The target is protein GrpE, an HSP-70 cofactor from Alphaproteobacteria.

Target sequence: MIFVAGTMTMNPEIIDDFKAEVAAMVDKVRAEDGCLHYSLLVEDADKGLVNVLEKWRDDDALLVHFGQPWIMAFFEKFFPHMQDTTVKVFDISGERPLPGSE

Starting nanobody, numbered sequentially: DVQLVESGGGLVQAGGSLRLSCAASGFTFNDFLMYWGRQAPGKGREWVSGIIVNLDRTAYAKSVKGRFTISRDNAKNTLYLQMNNLKPEDTALYYCARFGLSSEGARYWGQGTQVTVSS

Modelled complex:
């Protein structure tokens, strides 16, 4: 199981278009085989700050996701507007309940 | 200077085999996700197979799983698609692509190589 997590900063002038396109595609991404969680959330539109949290079954599911032509087109549109990013893939060795949440 | 050049397409009878090649230049091959896609006449682009090059992890579309094999030769900076048991519905322009997760992560597409499968 893997997380894709971090932040992205992009030109604030494109943030509304980014938000609209994410909203239009999110249900389709969440329906992909091996997508366990998917969120690209605008934290601060004036700064162009976006939080990224994704959970995928494995690297194979993520590979299929990035290979979809409509996902590649989405990133091709928005990557030129990115200024900075901390997004990484994290290998998860396990999970446990929050204390007292059983 | 990124270039992707596909070859190995042609006309083949149903049940036959072809091996496609994608010669890559202008980038570090190891650092990318690499893909084969195809486009049949009058249809949109379809992904076929992909590889995370530095992890040697592969994935396939359901329609080709068990018949097609993606592989690479890092020394030749070349991606391959071995296509076995070809069907008429596999007829398409086949292209390779790369995808990165960086700010230069725009995908690059080759011109493609035509595969035609006759019954």

All structures and binding effects here are computed predictions, with nothing measured at the bench.

## Mutant 1: G50F

Binder G50, in CDR2, only grazes target L63. Judged against the starting design, our first reference, G50F confers greatly diminished predicted binding. The mutant has no reliable pose, perhaps because a ring cannot fit where glycine sat.

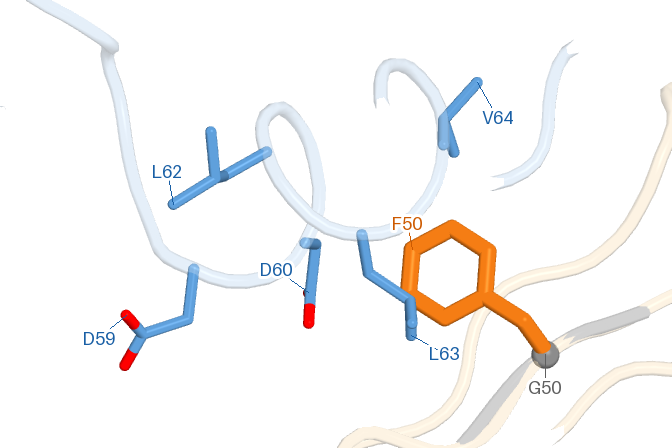
G50F overlaid on the reference pose near target L63 and V64, with the old side chain gray, the new one orange and target residues blue. Dashes in these pictures mark polar contacts in a single prediction; the description keeps to bonds found in a majority of the models.

## Mutant 2: L33I/A106F

L33 in CDR1 rests against target L63 and F66, while A106 in CDR3 brushes target F79. The predicted binding outlook for L33I/A106F is likely neutral, so the reference stays. I33 loses target L63, F106 reaches target E76 and F79, and framework R45 leaves target P69. Gains and losses may cancel.

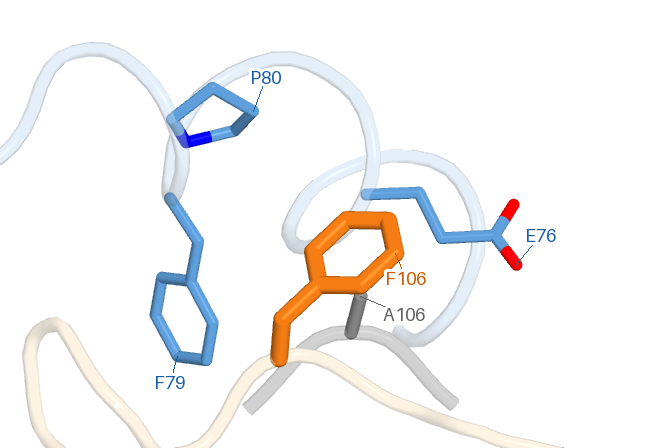
A106F beside target E76, F79 and P80.

## Mutant 3: L33Y

The leucine against target L63 and F66 now becomes aromatic. Modelled on the target, L33Y is a probable impairment. No convincing pose emerges. Since isoleucine was tolerated in mutant 2, the site may prefer a compact aliphatic group.

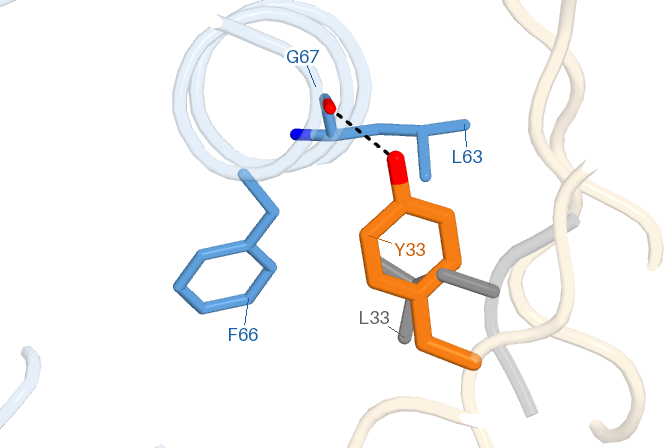
L33Y with target L63, F66 and G67.

## Mutant 4: F99W

F99 in CDR3 lies against target F66 and F75. F99W, compared with the reference, is predicted to reduce affinity. Its placement is uncertain, but the larger indole may fit poorly between these target rings.

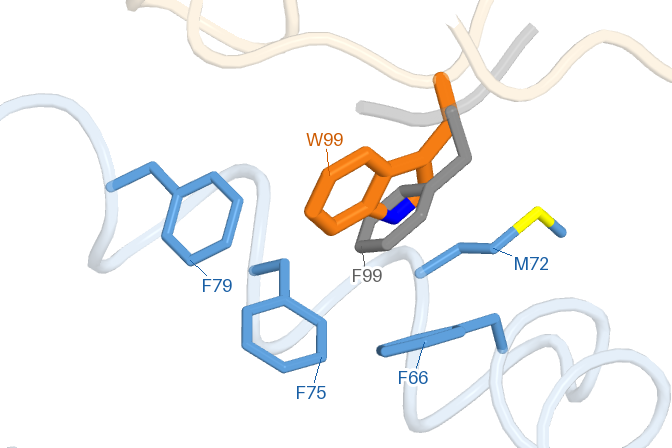
F99W among target F66, M72, F75 and F79.

## Mutant 5: V53P/R107V

V53 in CDR2 has no stable target contact; R107 in CDR3 touches target M72 and forms a salt bridge with E76. Judged against the reference, V53P/R107V confers improved predicted binding and becomes the new reference.

P53 stays off the target, while V107 packs against target M72 and E76. Binder A97 gains target M72 and binder L101 gains target F75, though binder A59 loses target L63. Closer CDR3 packing may outweigh the salt bridge, or proline may stiffen CDR2; neither mutation can be credited alone.

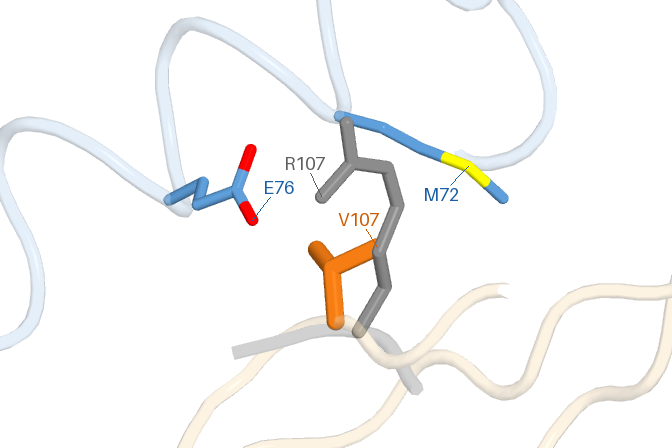
R107V beside target M72 and E76.

## Mutant 6: Y35W/A106I

Y35 in CDR1 hydrogen-bonds to the target backbone at L63 and G67, and packs against those residues, F66 and M72. Binder A106 contacts target F79. The predicted outlook for Y35W/A106I is strongly negative. The complex cannot be modelled confidently, and either enlargement could crowd the interface.

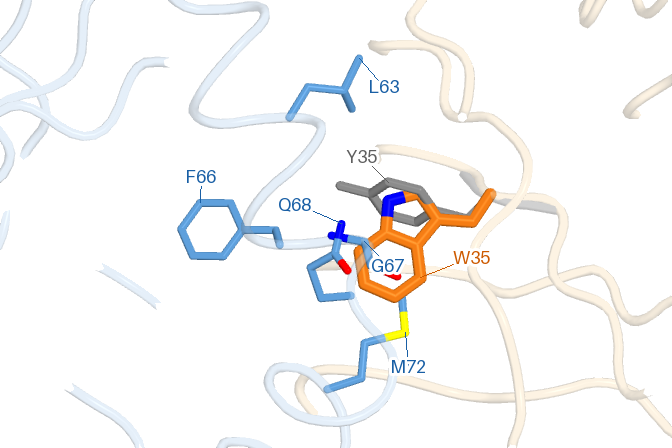
Y35W overlaid on the reference pose near target L63, F66 and G67.

## Mutant 7: Y35D/I52L

Y35 bonds to the target backbone, and I52 in CDR2 leans on target L63. In the prediction, Y35D/I52L is a probable impairment. D35 merely skims target M72, while L52 contacts target D59 and L63. Binder A59 regains target L63, but binder A97 loses target M72. Losing tyrosine's packing and hydrogen bonds is the likelier cause, though it is not isolated.

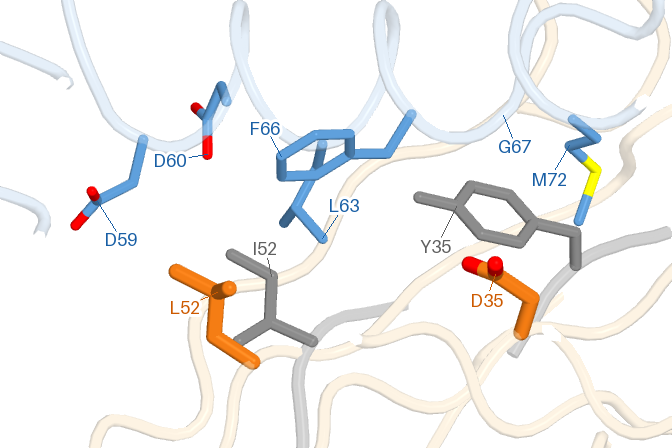
Y35D/I52L with target D59, L63, F66 and M72.

## Mutant 8: A97W/F99T

In CDR3, A97 touches target M72, and F99 touches target F66, M72 and F75. A97W/F99T, compared with the reference, is predicted to reduce affinity sharply. No dependable pose results. Tryptophan may overfill a small space, threonine may leave a gap, or both.

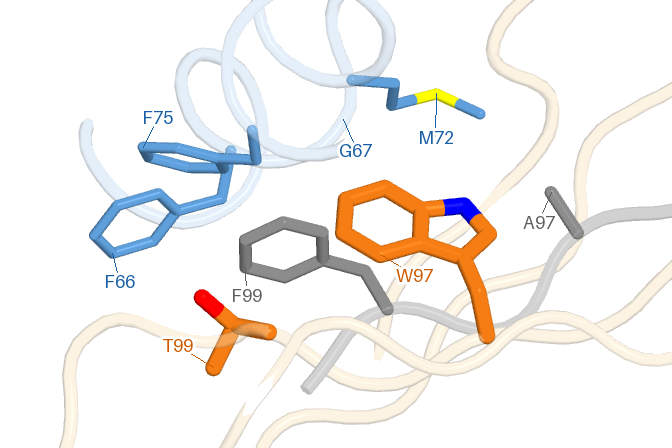
A97W/F99T near target F66, M72 and F75.

## Mutant 9: Y35W

Here only the tyrosine bonded to target L63 and G67 changes. Judged against the reference, Y35W confers much weaker predicted binding. Again the binder finds no clear placement, so this mutation suffices to explain mutant 6. The bulkier indole lacks the hydroxyl and probably cannot reproduce tyrosine's fit against the backbone.

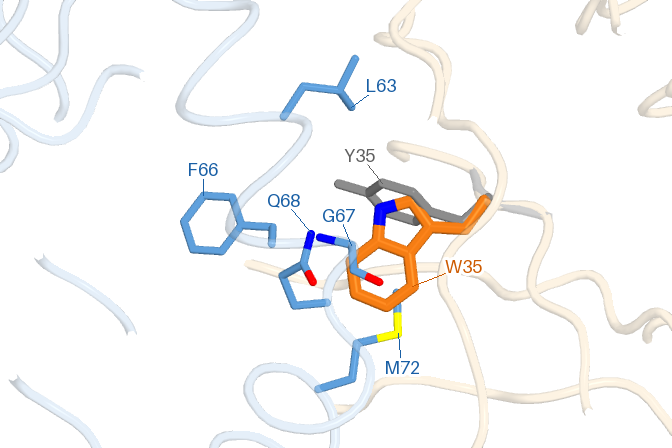
Y35W superimposed on the reference pose beside target L63, G67 and M72.

## Mutant 10: Y35W/F99I

Both original rings contact target F66 and M72. The computed binding outlook for Y35W/F99I is strongly negative. The pose remains unresolved, and a smaller residue at binder position 99 apparently does not compensate for tryptophan at 35.

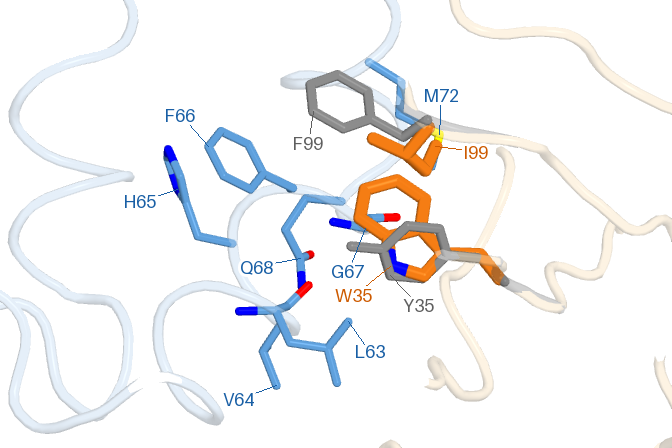
Y35W/F99I overlaid on the reference pose near target L63, F66 and M72.

## Mutant 11: L101F

L101 in CDR3 sits against target F75 and F79. Modelled on the target, L101F is a probable large improvement, and it joins V53P/R107V in the reference. F101 keeps both contacts and adds target F66. A broad, nonpolar ring plausibly fills this cluster of target phenylalanines more completely than leucine does.

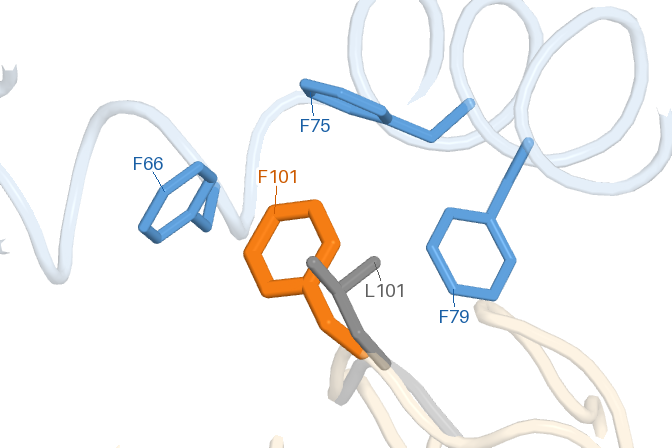
L101F among target F66, F75 and F79.

## Mutant 12: S102G

S102 in CDR3 makes only glancing contact with target F79. S102G, compared with the reference, is predicted to preserve affinity, and is not carried forward. Glycine keeps the same faint contact, suggesting that the serine side chain contributes little.

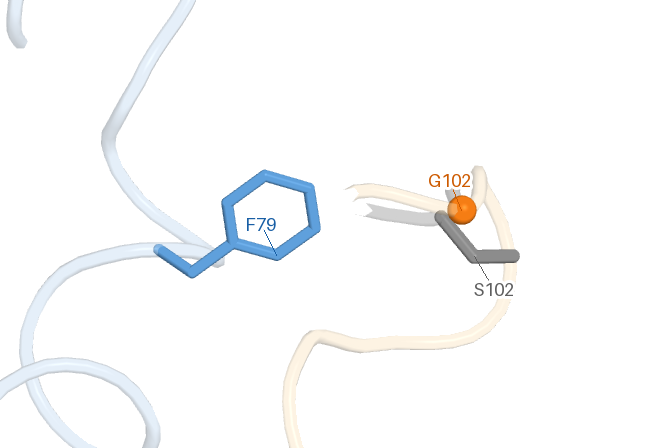
S102G beside target F79.

## Mutant 13: F99I/F101Y

F99 contacts target F66, M72 and F75, while F101 contacts target F66, F75 and F79. Judged against the reference, F99I/F101Y confers greatly diminished predicted binding. No trustworthy pose is found. Removing one ring or adding a hydroxyl to the other could each disturb this hydrophobic patch.

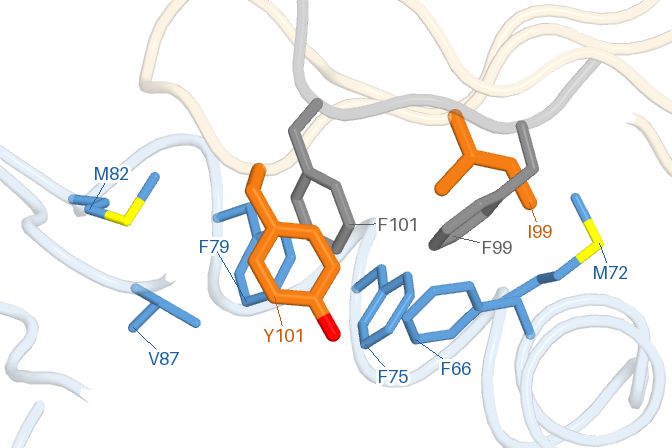
F99I/F101Y with target F66, M72, F75 and F79.

## Mutant 14: A106G

A106 now nestles against target F75 and F79. The predicted outlook for A106G is strongly negative. G106 loses target F75 and scarcely reaches F79, although binder A59 regains target L63. Alanine's methyl probably fills a small hollow, and glycine may also loosen the loop.

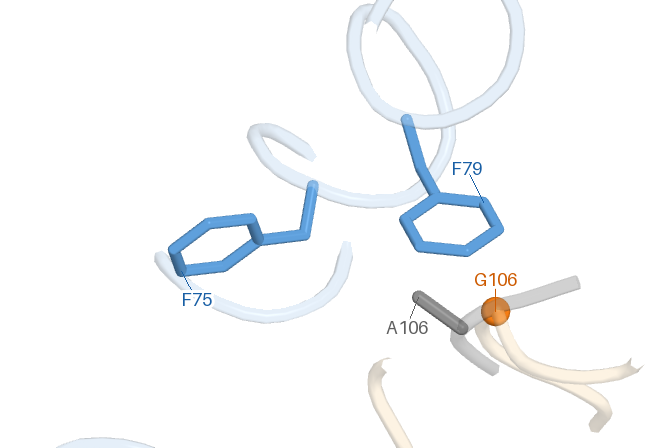
A106G beside target F75 and F79.

## Mutant 15: S102G/A106G

S102 grazes target F79, and A106 rests on target F75 and F79. In the prediction, S102G/A106G is a probable severe impairment. Both glycines only brush target F79; binder F99 loses target M72, and binder F101 loses target F79. The single mutants point to A106G as the main cause.

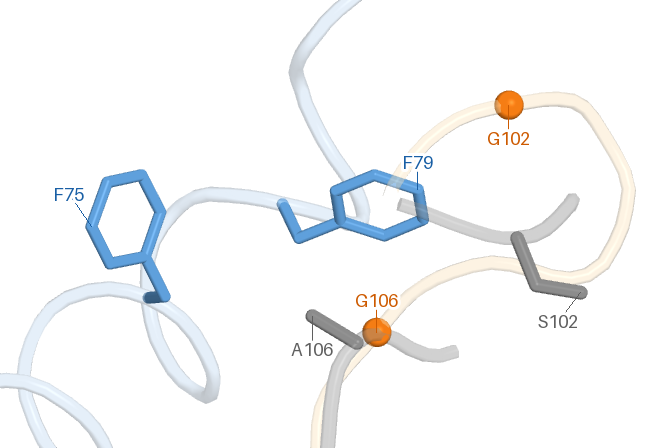
S102G/A106G with target F75 and F79.

## Mutant 16: F101Y/S102R

F101 lies among target F66, F75 and F79, with binder S102 at the edge of that last ring. F101Y/S102R, compared with the reference, is predicted to reduce affinity greatly. Y101 loses target F75, and R102 finds no steady partner. Binder A97 loses target M72 as binder A59 gains target L63. A hydroxyl may be costly among nonpolar rings, consistent with mutant 13, but arginine could share the blame.

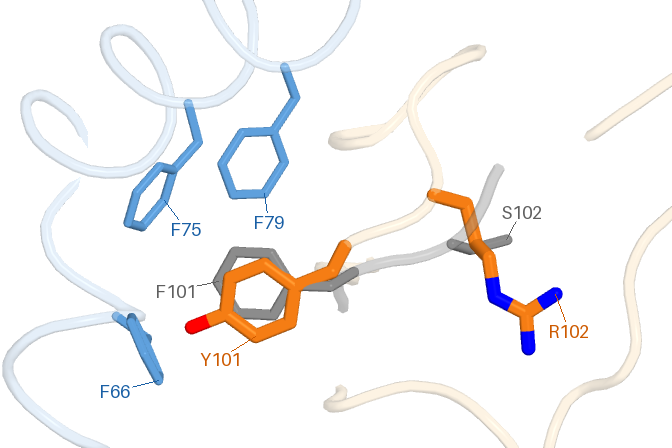
F101Y/S102R near target F66, F75 and F79.

## Mutant 17: F99L

F99 spans target F66, M72 and F75. Judged against the reference, F99L confers diminished predicted binding. L99 keeps the same partners and framework W47 gains target Q68, so the contacts do not explain the loss. Since tryptophan also fares worse, phenylalanine's particular size and shape may matter.

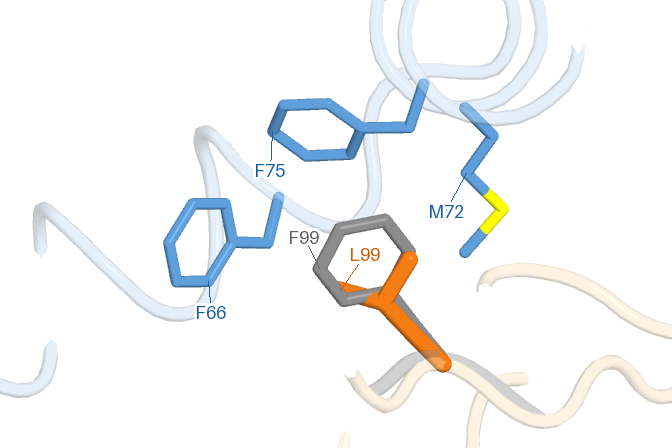
F99L among target F66, M72 and F75.

## Mutant 18: Y35R/G105D

In this reference, Y35 hydrogen-bonds to the backbone of target L63 and packs against target L63, F66, G67 and M72. G105 in CDR3 skims target F79. The computed outlook for Y35R/G105D is strongly negative. The mutant has no well-defined pose, and either new charge could be unwelcome on this largely nonpolar surface.

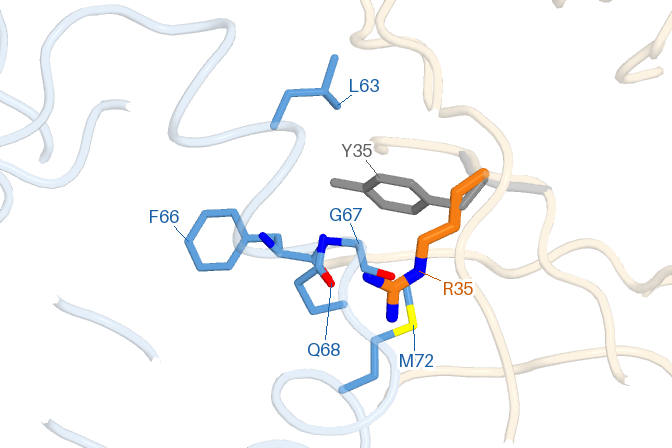
Y35R overlaid on the reference pose near target L63, F66 and G67.

## Mutant 19: A106G/V107I

A106 meets target F75 and F79, and V107 meets target M72 and E76. Modelled on the target, A106G/V107I is a probable large impairment. I107 keeps valine's partners, but G106 hardly reaches target F79. Binder R45 and A97 lose their target contacts, while binder R57 gains a salt bridge to target D59 and binder A59 gains target L63. A106G alone could account for the decline, leaving the effect of V107I unclear.

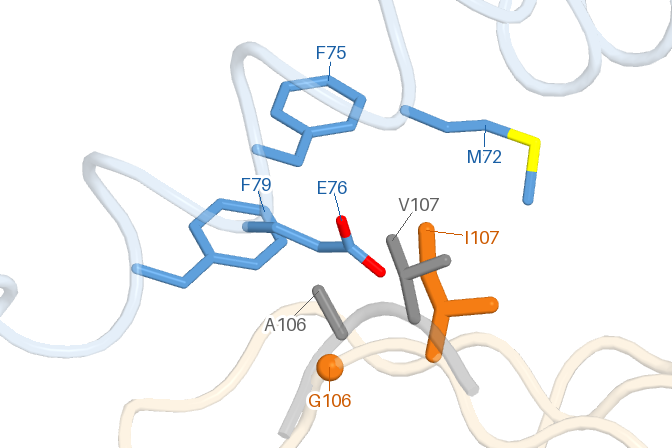
A106G/V107I with target M72, F75, E76 and F79.

## What the target wants

The best design overall is mutant 11, carrying V53P/L101F/R107V. It has a confidently modelled interface and is predicted to bind far better than the start.

Final sequence: DVQLVESGGGLVQAGGSLRLSCAASGFTFNDFLMYWGRQAPGKGREWVSGIIPNLDRTAYAKSVKGRFTISRDNAKNTLYLQMNNLKPEDTALYYCARFGFSSEGAVYWGQGTQVTVSS

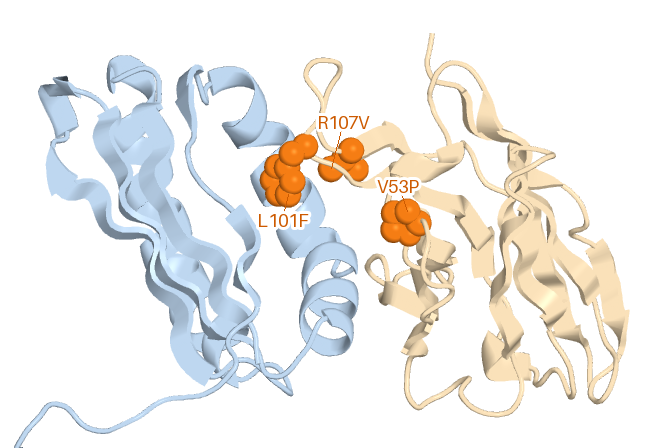
The final complex, with the target pale blue, the binder pale orange and the V53P/L101F/R107V side chains as orange spheres.

The predictions favor closely fitted, nonpolar CDR3 side chains over the target's helical patch of F66, M72, F75 and F79. In the binder, that means phenylalanine at 99 and 101 and alanine at 106, with A97 and V107 against target M72. Valine at 107 is supported only together with proline at 53.

They also favor tyrosine at binder position 35, which combines packing with hydrogen bonding to the target backbone, a compact aliphatic residue at 33, and glycine over a bulky ring at 50. Binder R45, W47 and W109 add packing, and binder R57 forms a salt bridge with target D60, but no mutant tests their importance.

The binder changes to avoid, on these predictions, are larger rings at 33, 35 and 99, leucine at 99, and glycine at 106. Charge at 35 and a hydroxyl at 101 also look unfavorable, though that evidence comes only from double mutants.